The target was a DUF2513 domain-containing protein: MKRDMELVRKILLKIEESNTYDEPIDIEIEGYTQSSINFHVAIMKQGGLVELFGNPIATFDSSTSYFPSRLTWQGCEFLDASRNENVWQRALKTIKEKGGGVAFEVIKALLIQYAKEELSISSR

The starting nanobody, numbered sequentially along its chain, was: QVQLVESGGGLVQAGGSLRLSCAASGRTRAVLNVGWFRQAPGKEREFVAAINFYREALYYADSVKGRFTISRDNAKNTVYLQMNSLKPEDTAVYYCAASRSASDDVGLESLYKYWGQGTQVTVSS

Predicted starting complex, target first:
Amino acid sequence: MKRDMELVRKILLKIEESNTYDEPIDIEIEGYTQSSINFHVAIMKQGGLVELFGNPIATFDSSTSYFPSRLTWQGCEFLDASRNENVWQRALKTIKEKGGGVAFEVIKALLIQYAKEELSISSR
Amino acid sequence: QVQLVESGGGLVQAGGSLRLSCAASGRTRAVLNVGWFRQAPGKEREFVAAINFYREALYYADSVKGRFTISRDNAKNTVYLQMNSLKPEDTAVYYCAASRSASDDVGLESLYKYWGQGTQVTVSS
Repeated sequence: MKRDMELVRKILLKIEESNTYDEPIDIEIEGYTQSSINFHVAIMKQGGLVELFGNPIATFDSSTSYFPSRLTWQGCEFLDASRNENVWQRALKTIKEKGGGVAFEVIKALLIQYAKEELSISSR
Repeated sequence: QVQLVESGGGLVQAGGSLRLSCAASGRTRAVLNVGWFRQAPGKEREFVAAINFYREALYYADSVKGRFTISRDNAKNTVYLQMNSLKPEDTAVYYCAASRSASDDVGLESLYKYWGQGTQVTVSS
């Protein structure tokens, strides 16, 4: 299963919208399978973007699932950098021009650089 | 979001048994508590039994301990309430309720956001 950065961003947005501490966040996104969402939540935890509600849990339907509980600091930083649609689309275009498969740290660097340009902040 | 349908109610003689079923549909994967409540005519709705899937724990009101058993079907979105040694005092409308919360406050009605329509249980003497 391939990492999808649009899905990563959508998952972060869904977690941000949640306002509970004692419930798992059940994520449903049109156009994406639950299997794909589970895979992304798991690797987003490994990448330090989210925390999970408990460990993978068996629920009423007897499936074992990964439920996010909150964004980490790094998750908030990534979401904020990707929130501006101009910045996000520019980063995606650059990634596509490079053949689509770049390391996450490169994506973060692009987002940070383009966000600085949108705010008229330069580190040159 | 979550829909609950109770079944299995009816008329039974004192000392008899019934099994209630609660079938769930919709967004059930994050349901962490399922409880049974009952309301007799002229009385407040009261807790009967619950299963907390997160803590893997079963809970019973004192009035039903040893007589009622809550369980689930591992292959289905269904919770059961086996009611044995029924008494006239068990006569009530029985409601299934579900919560996405992991809380152990399972007797608290406000924990449960989703409720079934109820099924009538009548125990004659």

All structures and effects on binding described here were computed, not measured.

The first mutant, Glu56Arg/Arg100Asn, was a better predicted binder than the starting nanobody. In CDR3, Asn100 stayed against the target's Glu23 but gave up the arginine's salt bridge to Asp26. In CDR2, Arg56 grazed target Ala58, whereas the glutamate had made no steady contact. The binder's Arg27 also gained packing against target Asp26 and hydrogen bonds to Gln34 and the Ile27 backbone, which may have outweighed the loss. Both mutations were carried forward.

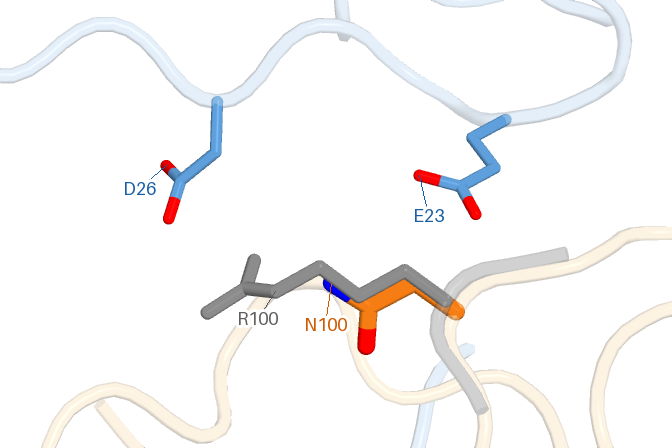
Arg100Asn beside target Glu23 and Asp26, with the old side chain gray, the new one orange and target residues blue. In every panel, a dashed line is a polar contact in that particular model; the text counts only contacts that most of the models share.

Arg29Leu/Ala102Val was expected to be a much weaker binder than the best design so far. In CDR1, Arg29 had formed a salt bridge with target Asp26 and a hydrogen bond to Asn38, neither possible for a leucine side chain. Ala102 had rested against the target's Phe53, where a branched valine might fit badly. The mutant could not be placed reliably on the target, so these explanations were inferences.

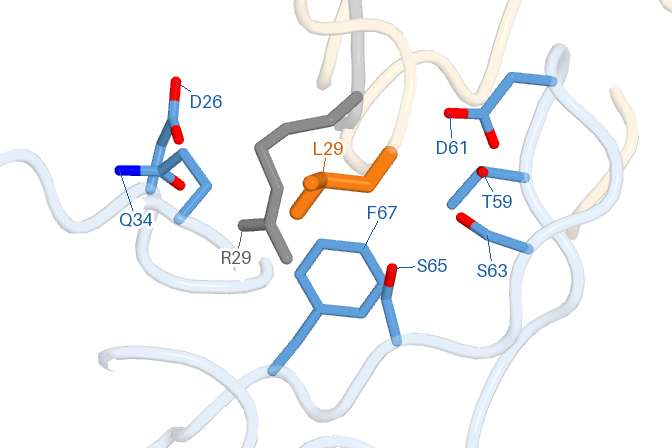
Arg29Leu with target residues including Asp26, Gln34, Asp61 and Phe67.

Leu32Arg/Phe53Tyr gave a far poorer predicted binder. The binder's Leu32 had lain against target Pro24 and Thr59, and its Phe53 against target Thr59 and Phe60. Adding a charge and a hydroxyl to these largely nonpolar contacts may have been costly, although no dependable complex emerged to show it.

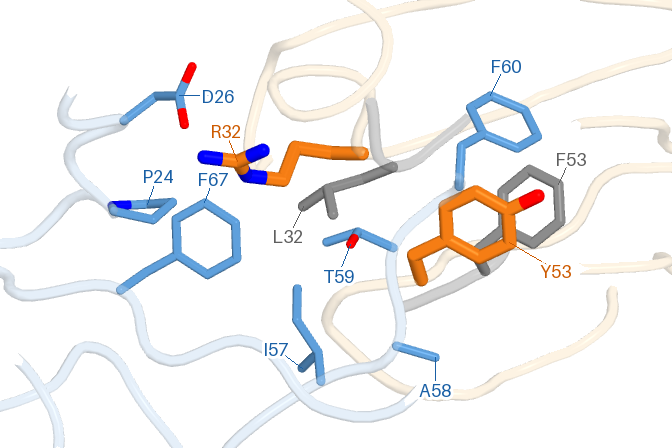
Leu32Arg/Phe53Tyr near target Pro24, Thr59 and Phe60.

With Arg27Gln/Arg29Asn, the nanobody was expected to be a much weaker binder. Both CDR1 arginines had paired with target Asp26, and without them the binding position was uncertain. Amides can still form hydrogen bonds, but they lack the charge and reach that probably suited this acidic patch.

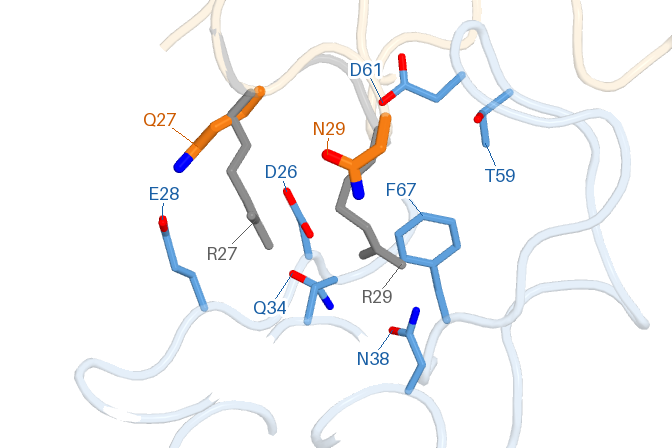
Arg27Gln/Arg29Asn overlaid on the earlier design's pose, with target Asp26, Glu28, Gln34 and Asn38.

Arg27Lys/Val34Thr was also a far poorer predicted binder, with no trustworthy placement. Lysine kept the charge at position 27, but perhaps could not reproduce arginine's simultaneous bonds to target Asp26, Gln34 and the Ile27 backbone. Threonine, meanwhile, put a hydroxyl where the binder's Val34 had met the ring of target Phe60. Either change could have been responsible.

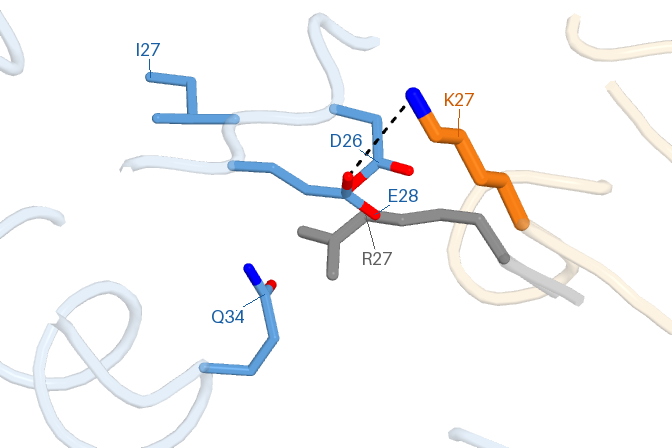
Arg27Lys alongside target Asp26, Ile27, Glu28 and Gln34.

The CDR3 mutant Ser101Val/Ser103Thr was expected to be a much weaker binder. Position 101 only brushed target Asp22 and Glu23 both before and after, and position 103 made no lasting contact in either form. The contacts did not explain so large a decline.

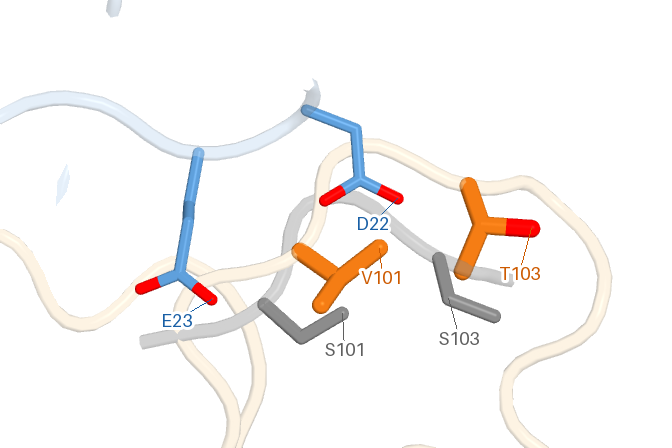
Ser101Val/Ser103Thr with target Asp22 and Glu23.

Arg29Lys/Tyr54Met produced a far poorer predicted binder. Besides its polar bonds, Arg29 had lain against target Gln34, Asp61 and Phe67, a setting that may favor arginine's flat guanidinium group over lysine's compact amine. Methionine removed the CDR2 ring that had contacted the target's Phe53 and Ile57. The modelled complex was too uncertain to reveal the new contacts.

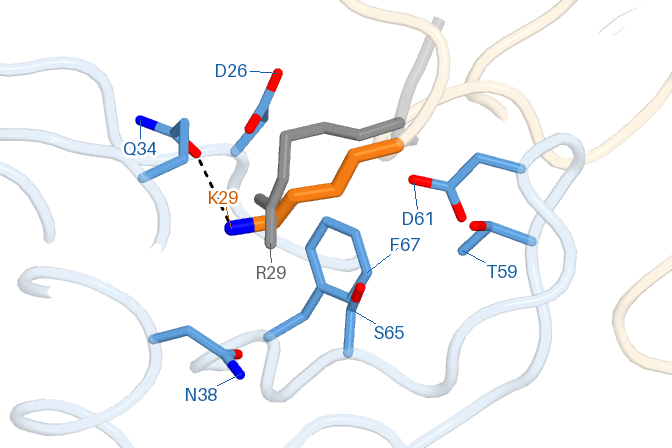
Arg29Lys among target Asp26, Gln34, Asn38, Asp61 and Phe67.

Leu32Trp/Phe53Ala was expected to be a much weaker binder. Trp32 kept contact with target Pro24 and traded Thr59 for Ile57 and Phe67. Ala53 merely skimmed target Ile57 and Ala58, losing the phenylalanine's packing against Thr59 and Phe60. Among other shifts, the binder's Arg29 exchanged its hydrogen bond to target Asn38 for one to Ser65. Added bulk at one position apparently did not make up for a missing ring at the other.

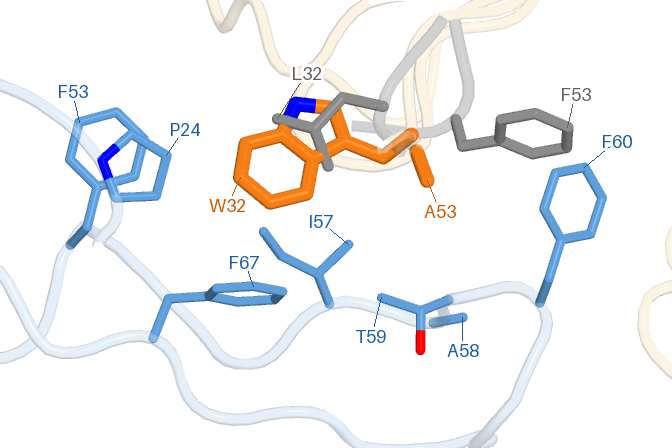
Leu32Trp/Phe53Ala with target Pro24, Ile57, Thr59, Phe60 and Phe67.

Ala30Phe/Ser103Lys made the nanobody a far poorer predicted binder and left its position on the target unresolved. Ala30 had been tucked against target Asp26 and Phe67, possibly with no room for a phenyl ring. Ser103 had lacked a steady partner, but an effect of the lysine could not be excluded.

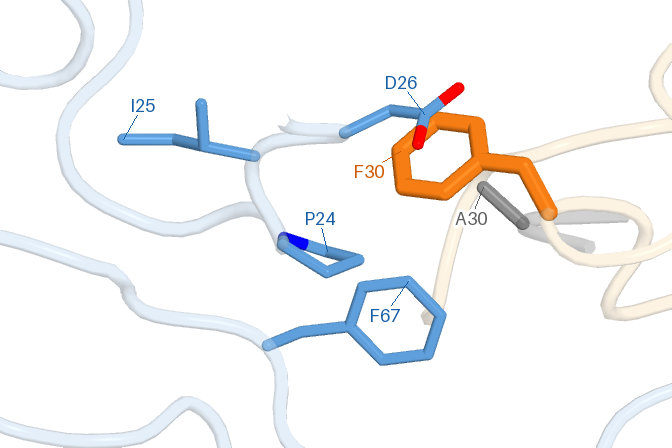
Ala30Phe beside target Pro24, Ile25, Asp26 and Phe67.

Arg29Lys/Leu32Trp was expected to be a much weaker binder, and no reliable arrangement was found. It altered both the arginine that had engaged target Asp26 and Asn38 and the leucine beside Pro24 and Thr59. Each mutation had already fared badly with another partner, suggesting a close fit along CDR1, though neither was tested alone.

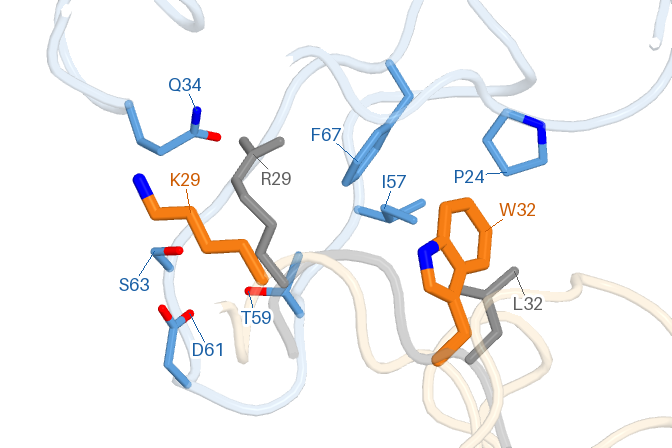
Arg29Lys/Leu32Trp near target Pro24, Gln34, Thr59 and Phe67.

Ala102Leu/Lys113Ile was a far poorer predicted binder. Ala102 had shared a backbone hydrogen bond with target Asp22 while touching the target's Phe53, and leucine may have crowded that spot. Isoleucine could not replace the salt bridge from the binder's Lys113 to target Glu23. Where the new side chains would sit remained unclear.

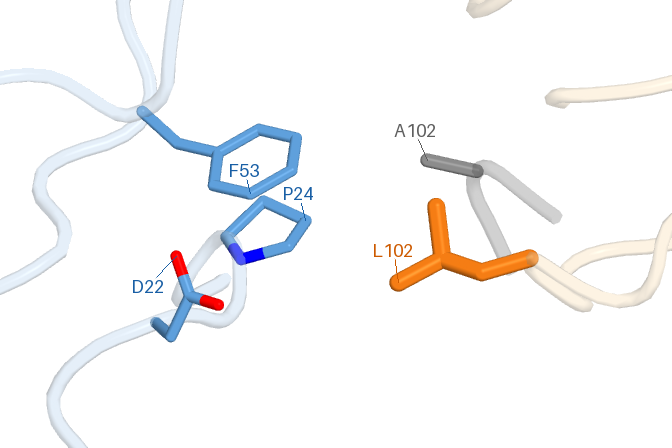
Ala102Leu with target Asp22, Pro24 and Phe53.

Asn52Ser/Ser103Asn was expected to be a stronger binder than the best design so far, which was still the first mutant. Neither position contacted the target steadily, before or after. However, the binder's Tyr54 gained a backbone-to-backbone hydrogen bond with target Ala58. A smaller residue at nearby position 52 may have let CDR2 settle differently, but the two mutations' effects could not be separated. Both were kept, joining Glu56Arg/Arg100Asn.

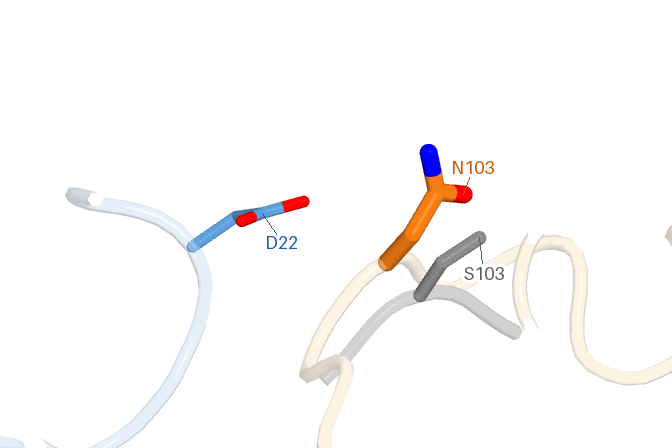
Ser103Asn shown with target Asp22.

Against this new best design, Val31Pro/Arg56Ile was a far poorer predicted binder. Val31 had rested on target Phe60 and formed a backbone hydrogen bond with it. Proline lacks an amide hydrogen and restricts loop shape, so it may have disrupted that pairing. Isoleucine's side chain also could not make the hydrogen bond that Arg56 by then formed with the backbone of target Ser63. The mutant had no dependable binding geometry.

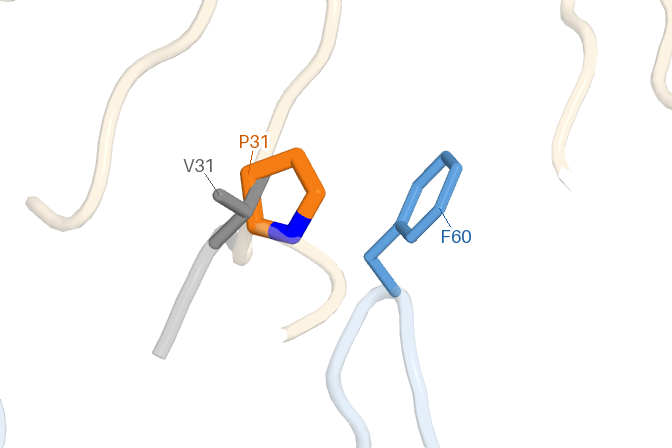
Val31Pro overlaid on the earlier design's pose, beside target Phe60.

Phe53Trp/Arg56Gly was expected to be a weaker binder. Trp53 retained the contacts with target Thr59 and Phe60 and added Ala58. Yet Gly56 lost the bond to target Ser63, and the backbone bond between the binder's Tyr54 and target Ala58 disappeared. The extra packing seemingly did not repay those losses.

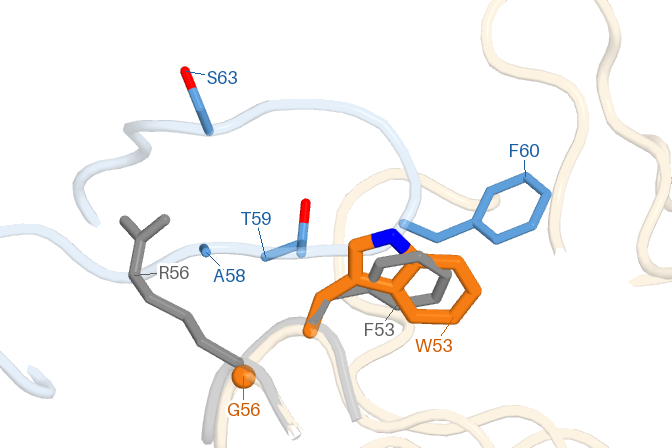
Phe53Trp/Arg56Gly with target Ala58, Thr59, Phe60 and Ser63.

Arg27His/Ala102Asn gave a poorer predicted binder. His27 made only glancing contact with target Asp26 and Glu28, where arginine had formed salt bridges, and the binder's Arg29 lost its hydrogen bond to target Asn38. Asn102 preserved the backbone bond to target Asp22 and the contact with target Phe53. This pointed to position 27 as the likelier cause, histidine being shorter and mostly uncharged.

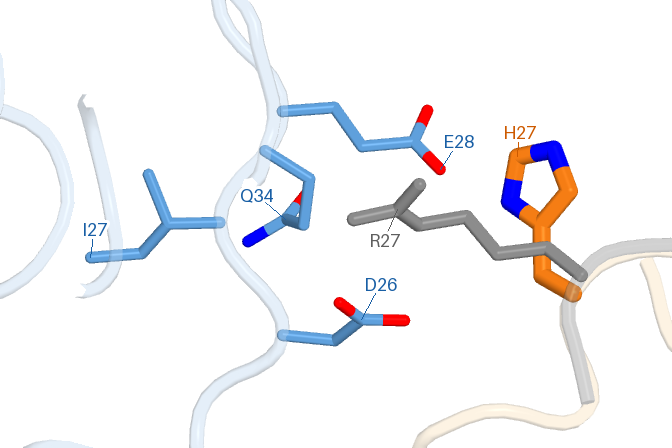
Arg27His next to target Asp26, Ile27, Glu28 and Gln34.

The best design overall carried Asn52Ser/Glu56Arg/Arg100Asn/Ser103Asn. It was a far better predicted binder than the starting nanobody, with an interface modelled at moderate confidence.

Its sequence was: QVQLVESGGGLVQAGGSLRLSCAASGRTRAVLNVGWFRQAPGKEREFVAAISFYRRALYYADSVKGRFTISRDNAKNTVYLQMNSLKPEDTAVYYCAASNSANDDVGLESLYKYWGQGTQVTVSS

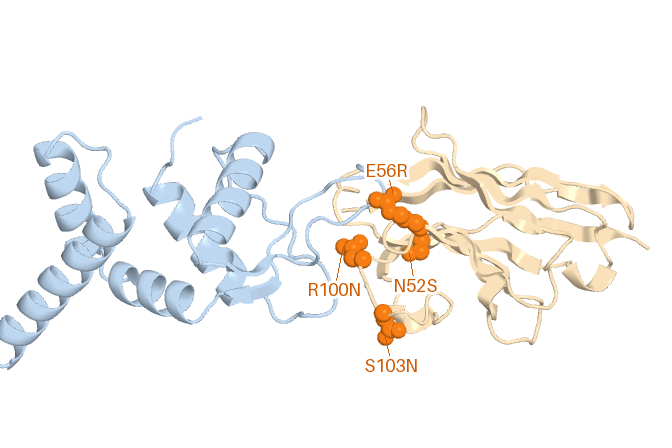
The final complex, with the target pale blue, the binder pale orange and the side chains of Asn52Ser/Glu56Arg/Arg100Asn/Ser103Asn as orange spheres.

For this target, the predictions favored arginines at binder positions 27 and 29, facing the acidic patch around target Asp26, with a small Ala30 and an aliphatic Leu32 alongside. They also favored surrounding target Phe60 with the binder's nonpolar Val31, Val34 and Phe53. Backbone hydrogen bonds tied the binder's Val31, Tyr54 and Ala102 to target Phe60, Ala58 and Asp22, respectively, while its Arg56 and Lys113 reached target Ser63 and Glu23.

Because mutations came in pairs, preferences at single positions remained inferences. Broadly, the predictions disfavored replacing the CDR1 arginines, even with lysine, adding bulk or polarity to the close nonpolar contacts, and putting proline where the backbones paired. The predicted gains came from polar substitutions around that core, which left its side chains in place and coincided with new hydrogen bonds from other binder residues.